# Antibody Fv designs against Avd

The target is the diversity-generating retroelement protein Avd.

Target sequence: MERAEVPILKKTIELYKTYYNFLELFPKKDKYALGAKCEEYIIAVLELLLETSYLPKEAKRPILLAANNKFETLKIFIRVLRELKILDQKKYLTLQTTIQEIGRMFGGWIKTL

Starting Fv, with each chain numbered sequentially: VH: QVQLQESGGGLVNLGGSMTLSCVASGFTFDNYIMSWVRQTPEKTLELVAAIRSATGVAYYPDTLKGRVTISRDNAKKTLYLQMSSLNFEDTALYYCARFRTLRPESTYWGQGTTVTVSS VL: DIELTQSPPSLPVSLGDQVSISCRSSQSLLDRLGDNSLHWYLQKPGQSPKLVIYKASNRASGVPDRFSGSGSGTDFTLKISRVAAEDLGLYFCSQLLQYPYTFGSGTKLEIK

Structures and outcomes are computed rather than measured, with every effect judged from a modelled interface.

## Design 1

The mutation is light-chain Leu33→Phe, in CDR-L1, where the leucine rests against target Ile13. Predicted binding is much stronger, and this becomes the running best. Phenylalanine keeps the contact, and light-chain Arg32 now reaches Ile13 too, although heavy-chain Tyr32 and Thr101 lose hydrogen bonds. The larger ring probably covers this nonpolar patch more fully.

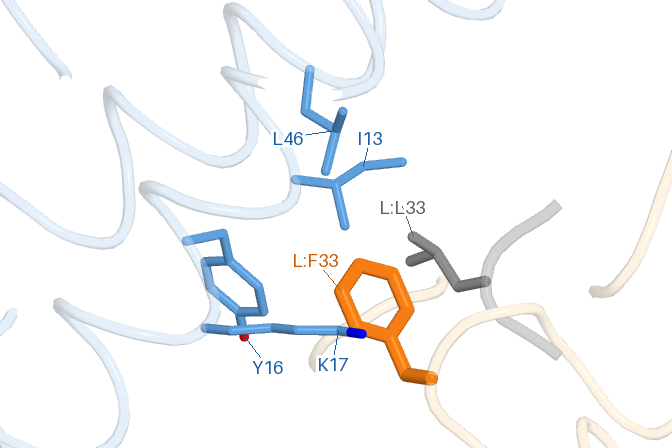
Light-chain Leu33→Phe near target Ile13, Tyr16, Lys17 and Leu46, with the old side chain gray, the new one orange and target residues blue. The close-ups each come from a single predicted structure, whose polar contacts are dashed; the discussion ignores those that don't recur across predictions.

## Design 2

This design combines heavy-chain Tyr32→Arg + light-chain Arg32→Leu. The CDR-H1 tyrosine lies against target Glu40, and the CDR-L1 arginine against Ile13 and Leu50. The pair ranks far worse and is dropped. The new arginine finds no lasting partner, while the leucine meets target Leu9 and Ile13. The binder moves, and CDR-H1 loses hydrogen bonds to target Lys37, Glu40 and Lys70. Those losses may matter, but the two mutations cannot be judged separately.

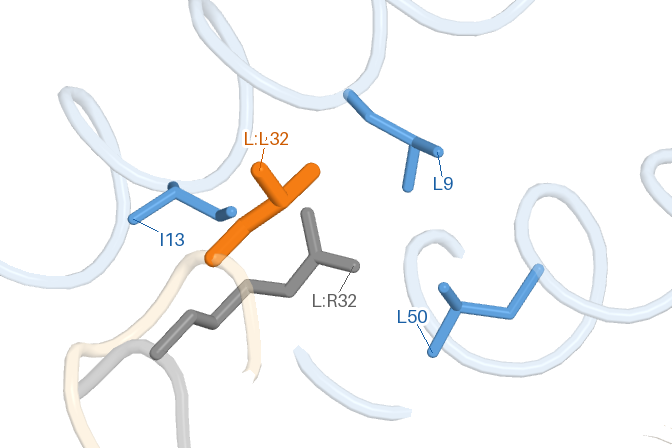
Light-chain Arg32→Leu with target Leu9, Ile13 and Leu50.

## Design 3

Heavy-chain Ala54→Glu changes a CDR-H2 residue that only grazes target Ala66. Predicted binding is about the same, so the running best stands. The glutamate makes no persistent contact, and heavy-chain Thr55 and Val57 slip off target Ile63. The added charge probably faces solvent, where it neither helps nor costs much.

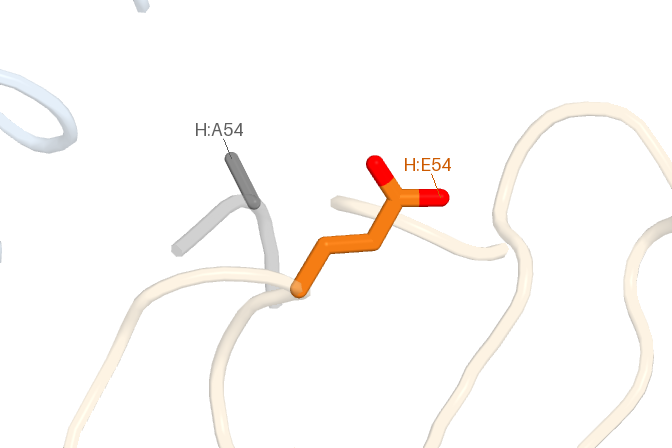
Heavy-chain Ala54→Glu, with the old binder overlaid on the new pose and no target residue near enough to draw.

## Design 4

Next is heavy-chain Ser53→Gly, at a CDR-H2 position in marginal contact with target Leu48 and Lys70. The design ranks far worse, and serine stays. Glycine no longer reaches the target, and contacts elsewhere are both gained and lost, which does little to explain so large a drop. One possibility is that glycine makes the loop too flexible.

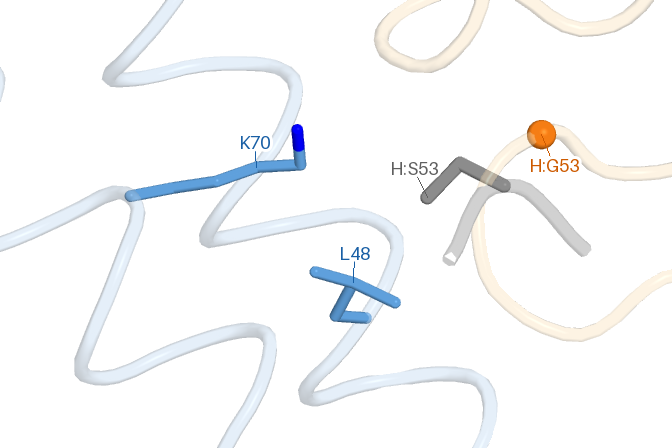
Heavy-chain Ser53→Gly with target Leu48 and Lys70.

## Design 5

Heavy-chain Met34→Ile alters a CDR-H1 residue that does not engage the target. Predicted binding is stronger, making this the running best. Isoleucine does not engage it either, but salt bridges appear from heavy-chain Asp30 to target Lys70 and from heavy-chain Arg52 to target Glu47. This position usually points into the antibody core, so the branched side chain may act indirectly by adjusting how the loops sit.

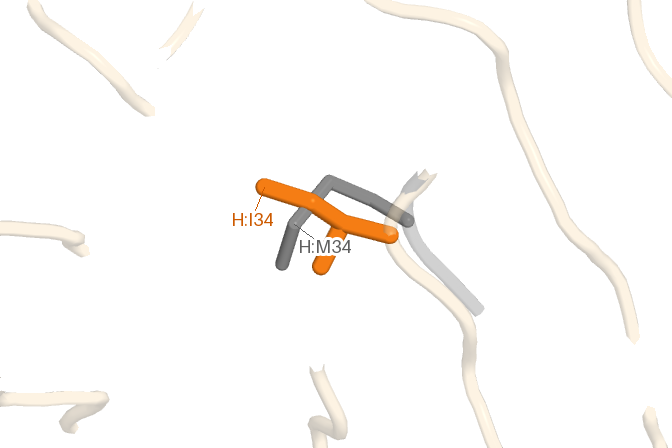
Heavy-chain Met34→Ile, with no target residue close enough to show.

## Design 6

The mutations are heavy-chain Ser106→Gln + light-chain Arg32→Tyr. The CDR-H3 serine has no regular partner, and the arginine leans on target Leu50. Together they rank better, and both enter the running best.

Glutamine just brushes target Glu40, while tyrosine lies across Val6, Leu9 and Ile13, an aliphatic surface suited to an aromatic ring. The binder repositions: heavy-chain Thr55 and Val57 reach target Pro62, and Val57 also reaches Leu55, while CDR-H1 gives up polar contacts with Lys37 and Lys70. Broader nonpolar contact may outweigh those losses, though neither mutation can be credited alone.

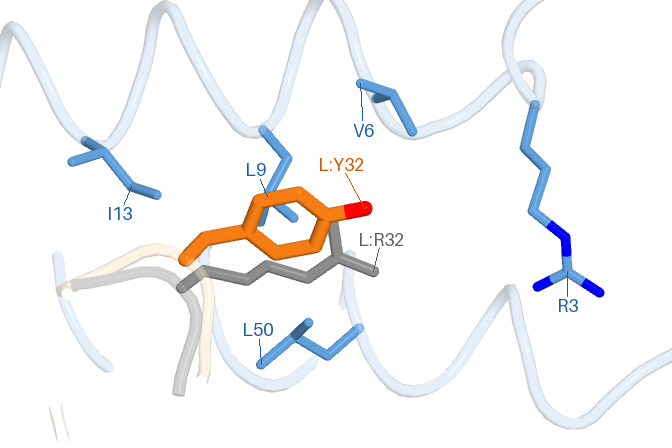
Light-chain Arg32→Tyr with target Arg3, Val6, Leu9, Ile13 and Leu50.

## Design 7

Heavy-chain Arg103→Asp replaces a CDR-H3 residue that forms salt bridges with target Glu39 and Glu40 and lies against Ile43. Predicted binding is much weaker, and the mutation is discarded. Aspartate holds none of these contacts, and CDR-H2 loses some of its own even as CDR-H1 regains hydrogen bonds. Losing the long cationic side chain is the likely cause, perhaps compounded by placing a negative charge near two glutamates.

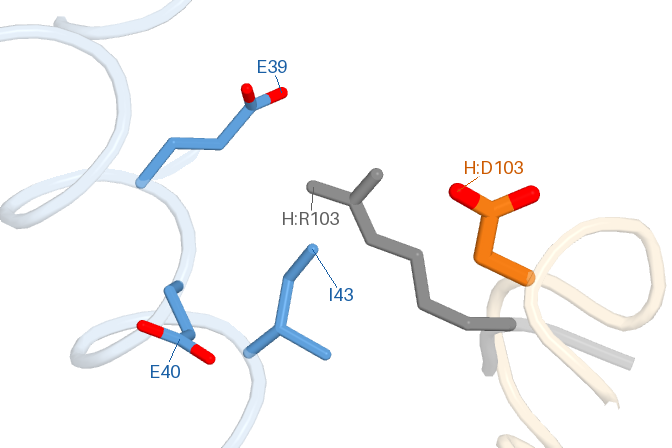
Heavy-chain Arg103→Asp with target Glu39, Glu40 and Ile43.

## Design 8

Here the changes are heavy-chain Arg100→Gln + light-chain Tyr99→Trp. The CDR-H3 arginine pairs with target Glu40 and Glu47, and the CDR-L3 tyrosine sits against target Tyr54. This ranks worse than the running best, and neither is kept. Tryptophan preserves the Tyr54 contact, but glutamine only skims target Ile43 and Glu47. The missing salt bridges are a plausible cause, although the tryptophan's share is unknown.

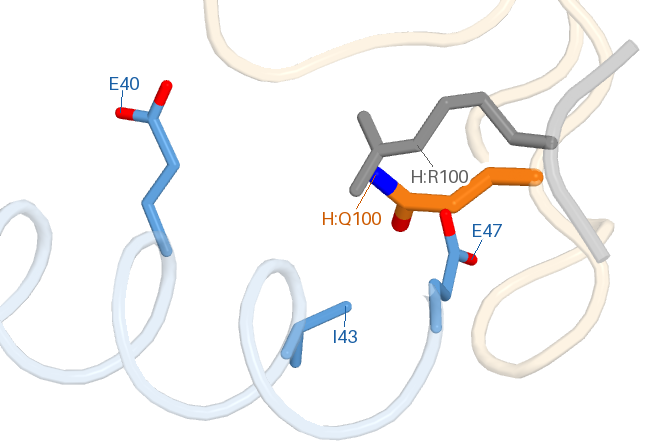
Heavy-chain Arg100→Gln with target Glu40, Ile43 and Glu47.

## Design 9

Heavy-chain Arg100→Asn changes the same partner of target Glu40 and Glu47, this time alone. Predicted binding is far weaker, so arginine remains. Asparagine makes only glancing contact with target Ile43 and Glu47, and CDR-H2 loses contacts with Glu51 and Pro62. Both neutral amides fail to replace the salt bridges, suggesting that this site needs positive charge and reach.

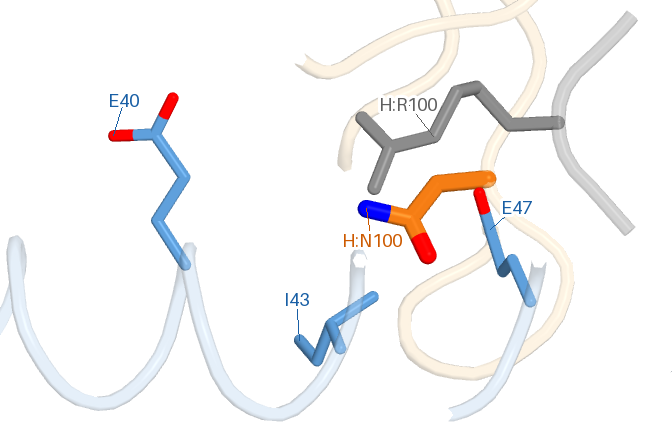
Heavy-chain Arg100→Asn with target Glu40, Ile43 and Glu47.

## Design 10

In CDR-H3, heavy-chain Leu102→Phe changes a residue that nestles against target Leu46, Glu47 and Leu50 and hydrogen-bonds to Glu47 through its backbone. The ranking is essentially unchanged, and the running best keeps leucine. Phenylalanine reproduces all these contacts, and heavy-chain Thr101 adds one with target Leu50. The site appears to accept either hydrophobic side chain without rewarding extra bulk.

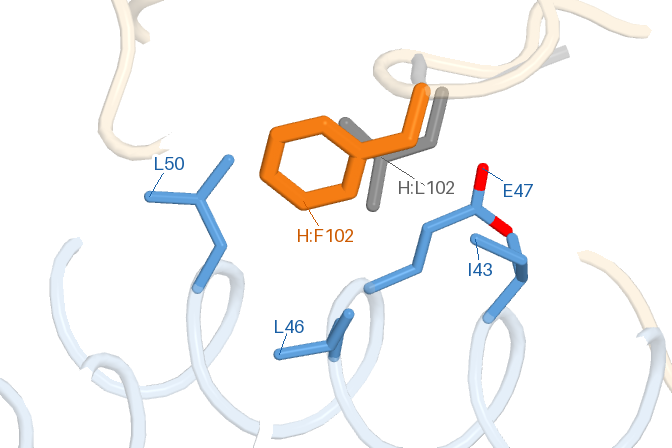
Heavy-chain Leu102→Phe with target Ile43, Leu46, Glu47 and Leu50.

## Design 11

This design carries heavy-chain Arg103→Leu + heavy-chain Gln106→Asn. The arginine bridges target Glu39 and Glu40 and contacts Ile43, while the glutamine lightly touches Glu40. The result ranks far worse and is set aside. Leucine retains the Ile43 contact but cannot form salt bridges, and the shorter asparagine falls out of contact. Nonpolar contact alone seems insufficient at position 103, though the second mutation may contribute to the drop.

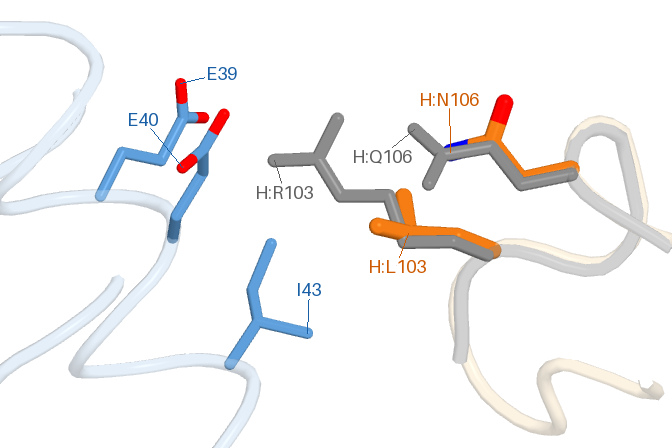
Heavy-chain Arg103→Leu + heavy-chain Gln106→Asn with target Glu39, Glu40 and Ile43.

## Design 12

The next pair is heavy-chain Arg52→Tyr + light-chain Tyr101→Asn. The CDR-H2 arginine contacts target Leu48 and forms a salt bridge with Glu51. The CDR-L3 tyrosine lies against target Tyr54 and hydrogen-bonds to it. Predicted binding is much weaker, leaving the running best unchanged. The new tyrosine meets target Leu48 and Ile63 but offers Glu51 no charge, and asparagine loses Tyr54 altogether. Either loss could account for the result.

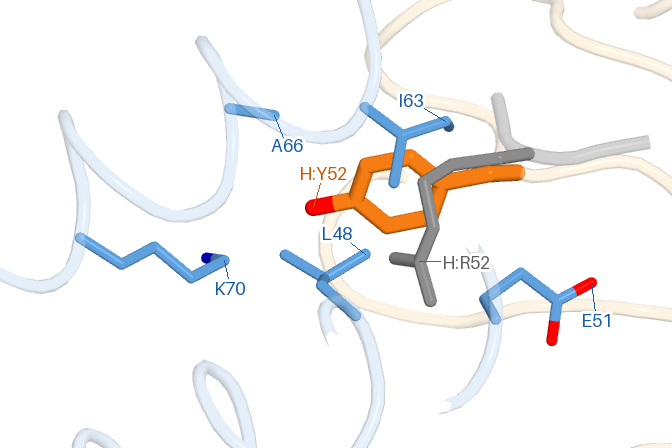
Heavy-chain Arg52→Tyr with target Leu48, Glu51, Ile63, Ala66 and Lys70.

## Design 13

Heavy-chain Tyr59→Glu replaces a CDR-H2 ring that contacts target Glu51, Tyr54 and Leu55 and hydrogen-bonds to Glu51. It ranks far worse, and tyrosine is retained. Glutamate keeps only the Leu55 contact, and light-chain Tyr101 loses its hydrogen bond to target Tyr54. The mutation probably costs both the ring's broad surface and its hydroxyl donor, while bringing like charges together at Glu51.

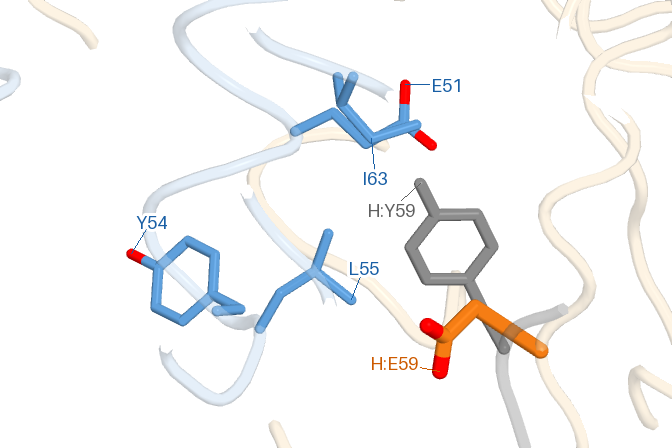
Heavy-chain Tyr59→Glu with target Glu51, Tyr54, Leu55 and Ile63.

## Design 14

Heavy-chain Thr55→Pro affects a CDR-H2 residue resting on target Pro62 and Ile63. Predicted binding is far weaker, and the mutation is not carried forward. Proline keeps both contacts, but heavy-chain Val57 leaves target Leu55 and Pro62, and heavy-chain Tyr59 leaves Tyr54. Proline's restricted backbone may reshape the loop and displace these neighbors.

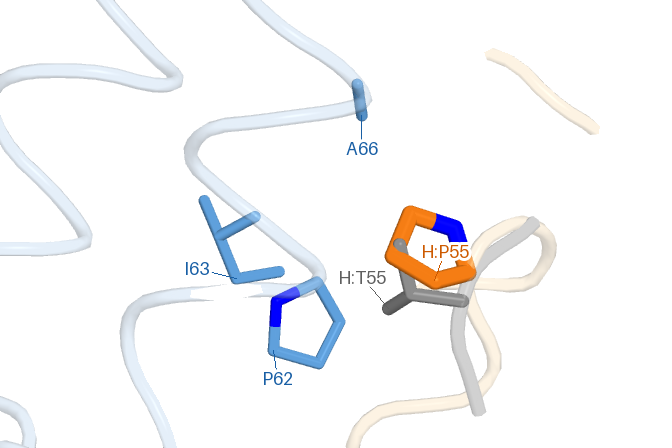
Heavy-chain Thr55→Pro with target Pro62, Ile63 and Ala66.

## Design 15

Heavy-chain Arg103→Ser changes the residue spanning target Glu39, Glu40 and Ile43. Against the running best, it ranks far worse and is not kept. Serine makes only faint contact with Ile43, and CDR-H2 again loses contacts while CDR-H1 gains some. Acidic, nonpolar and small polar replacements all remove the two salt bridges, which points to their loss as the common cause.

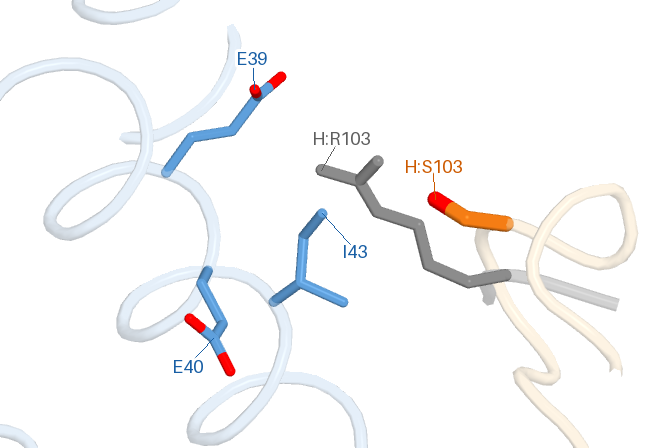
Heavy-chain Arg103→Ser with target Glu39, Glu40 and Ile43.

## The final design

The overall best is Design 6, which ranks far better than the start and has a confidently predicted interface. It carries light-chain Arg32→Tyr + light-chain Leu33→Phe + heavy-chain Met34→Ile + heavy-chain Ser106→Gln.

Final sequence: VH: QVQLQESGGGLVNLGGSMTLSCVASGFTFDNYIISWVRQTPEKTLELVAAIRSATGVAYYPDTLKGRVTISRDNAKKTLYLQMSSLNFEDTALYYCARFRTLRPEQTYWGQGTTVTVSS VL: DIELTQSPPSLPVSLGDQVSISCRSSQSLLDYFGDNSLHWYLQKPGQSPKLVIYKASNRASGVPDRFSGSGSGTDFTLKISRVAAEDLGLYFCSQLLQYPYTFGSGTKLEIK

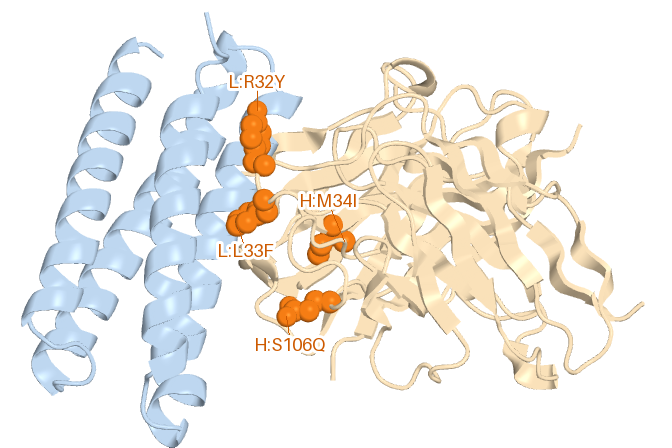
The final complex, with the target pale blue, the binder pale orange and side chains that differ from the start as orange spheres.

## What this target wants

The predictions favor long, positive side chains against the target's helical glutamates: heavy-chain Arg103 for Glu39 and Glu40, and heavy-chain Arg100 for Glu40 and Glu47. Heavy-chain Arg52 pairs similarly with Glu51, though it is never changed alone.

They also favor aromatic cover for the nonpolar surface. Light-chain Phe33 meets target Ile13, Tyr16 and Leu46 and gives the largest gain, while light-chain Tyr32, introduced in a pair, covers Val6, Leu9 and Ile13. Heavy-chain 102 takes leucine or phenylalanine against target Leu46 and Leu50. Around target Tyr54, the modelled interface uses heavy-chain Tyr59 and light-chain Tyr99 and Tyr101, with heavy-chain Thr55 and Val57 nearby on Pro62 and Ile63. Behind the interface, isoleucine is preferred to methionine at heavy-chain 34.

The predictions disfavor removing the CDR-H3 arginines, placing acids near the target's glutamates, and putting glycine at heavy-chain 53 or proline at heavy-chain 55, where loop shape appears to matter.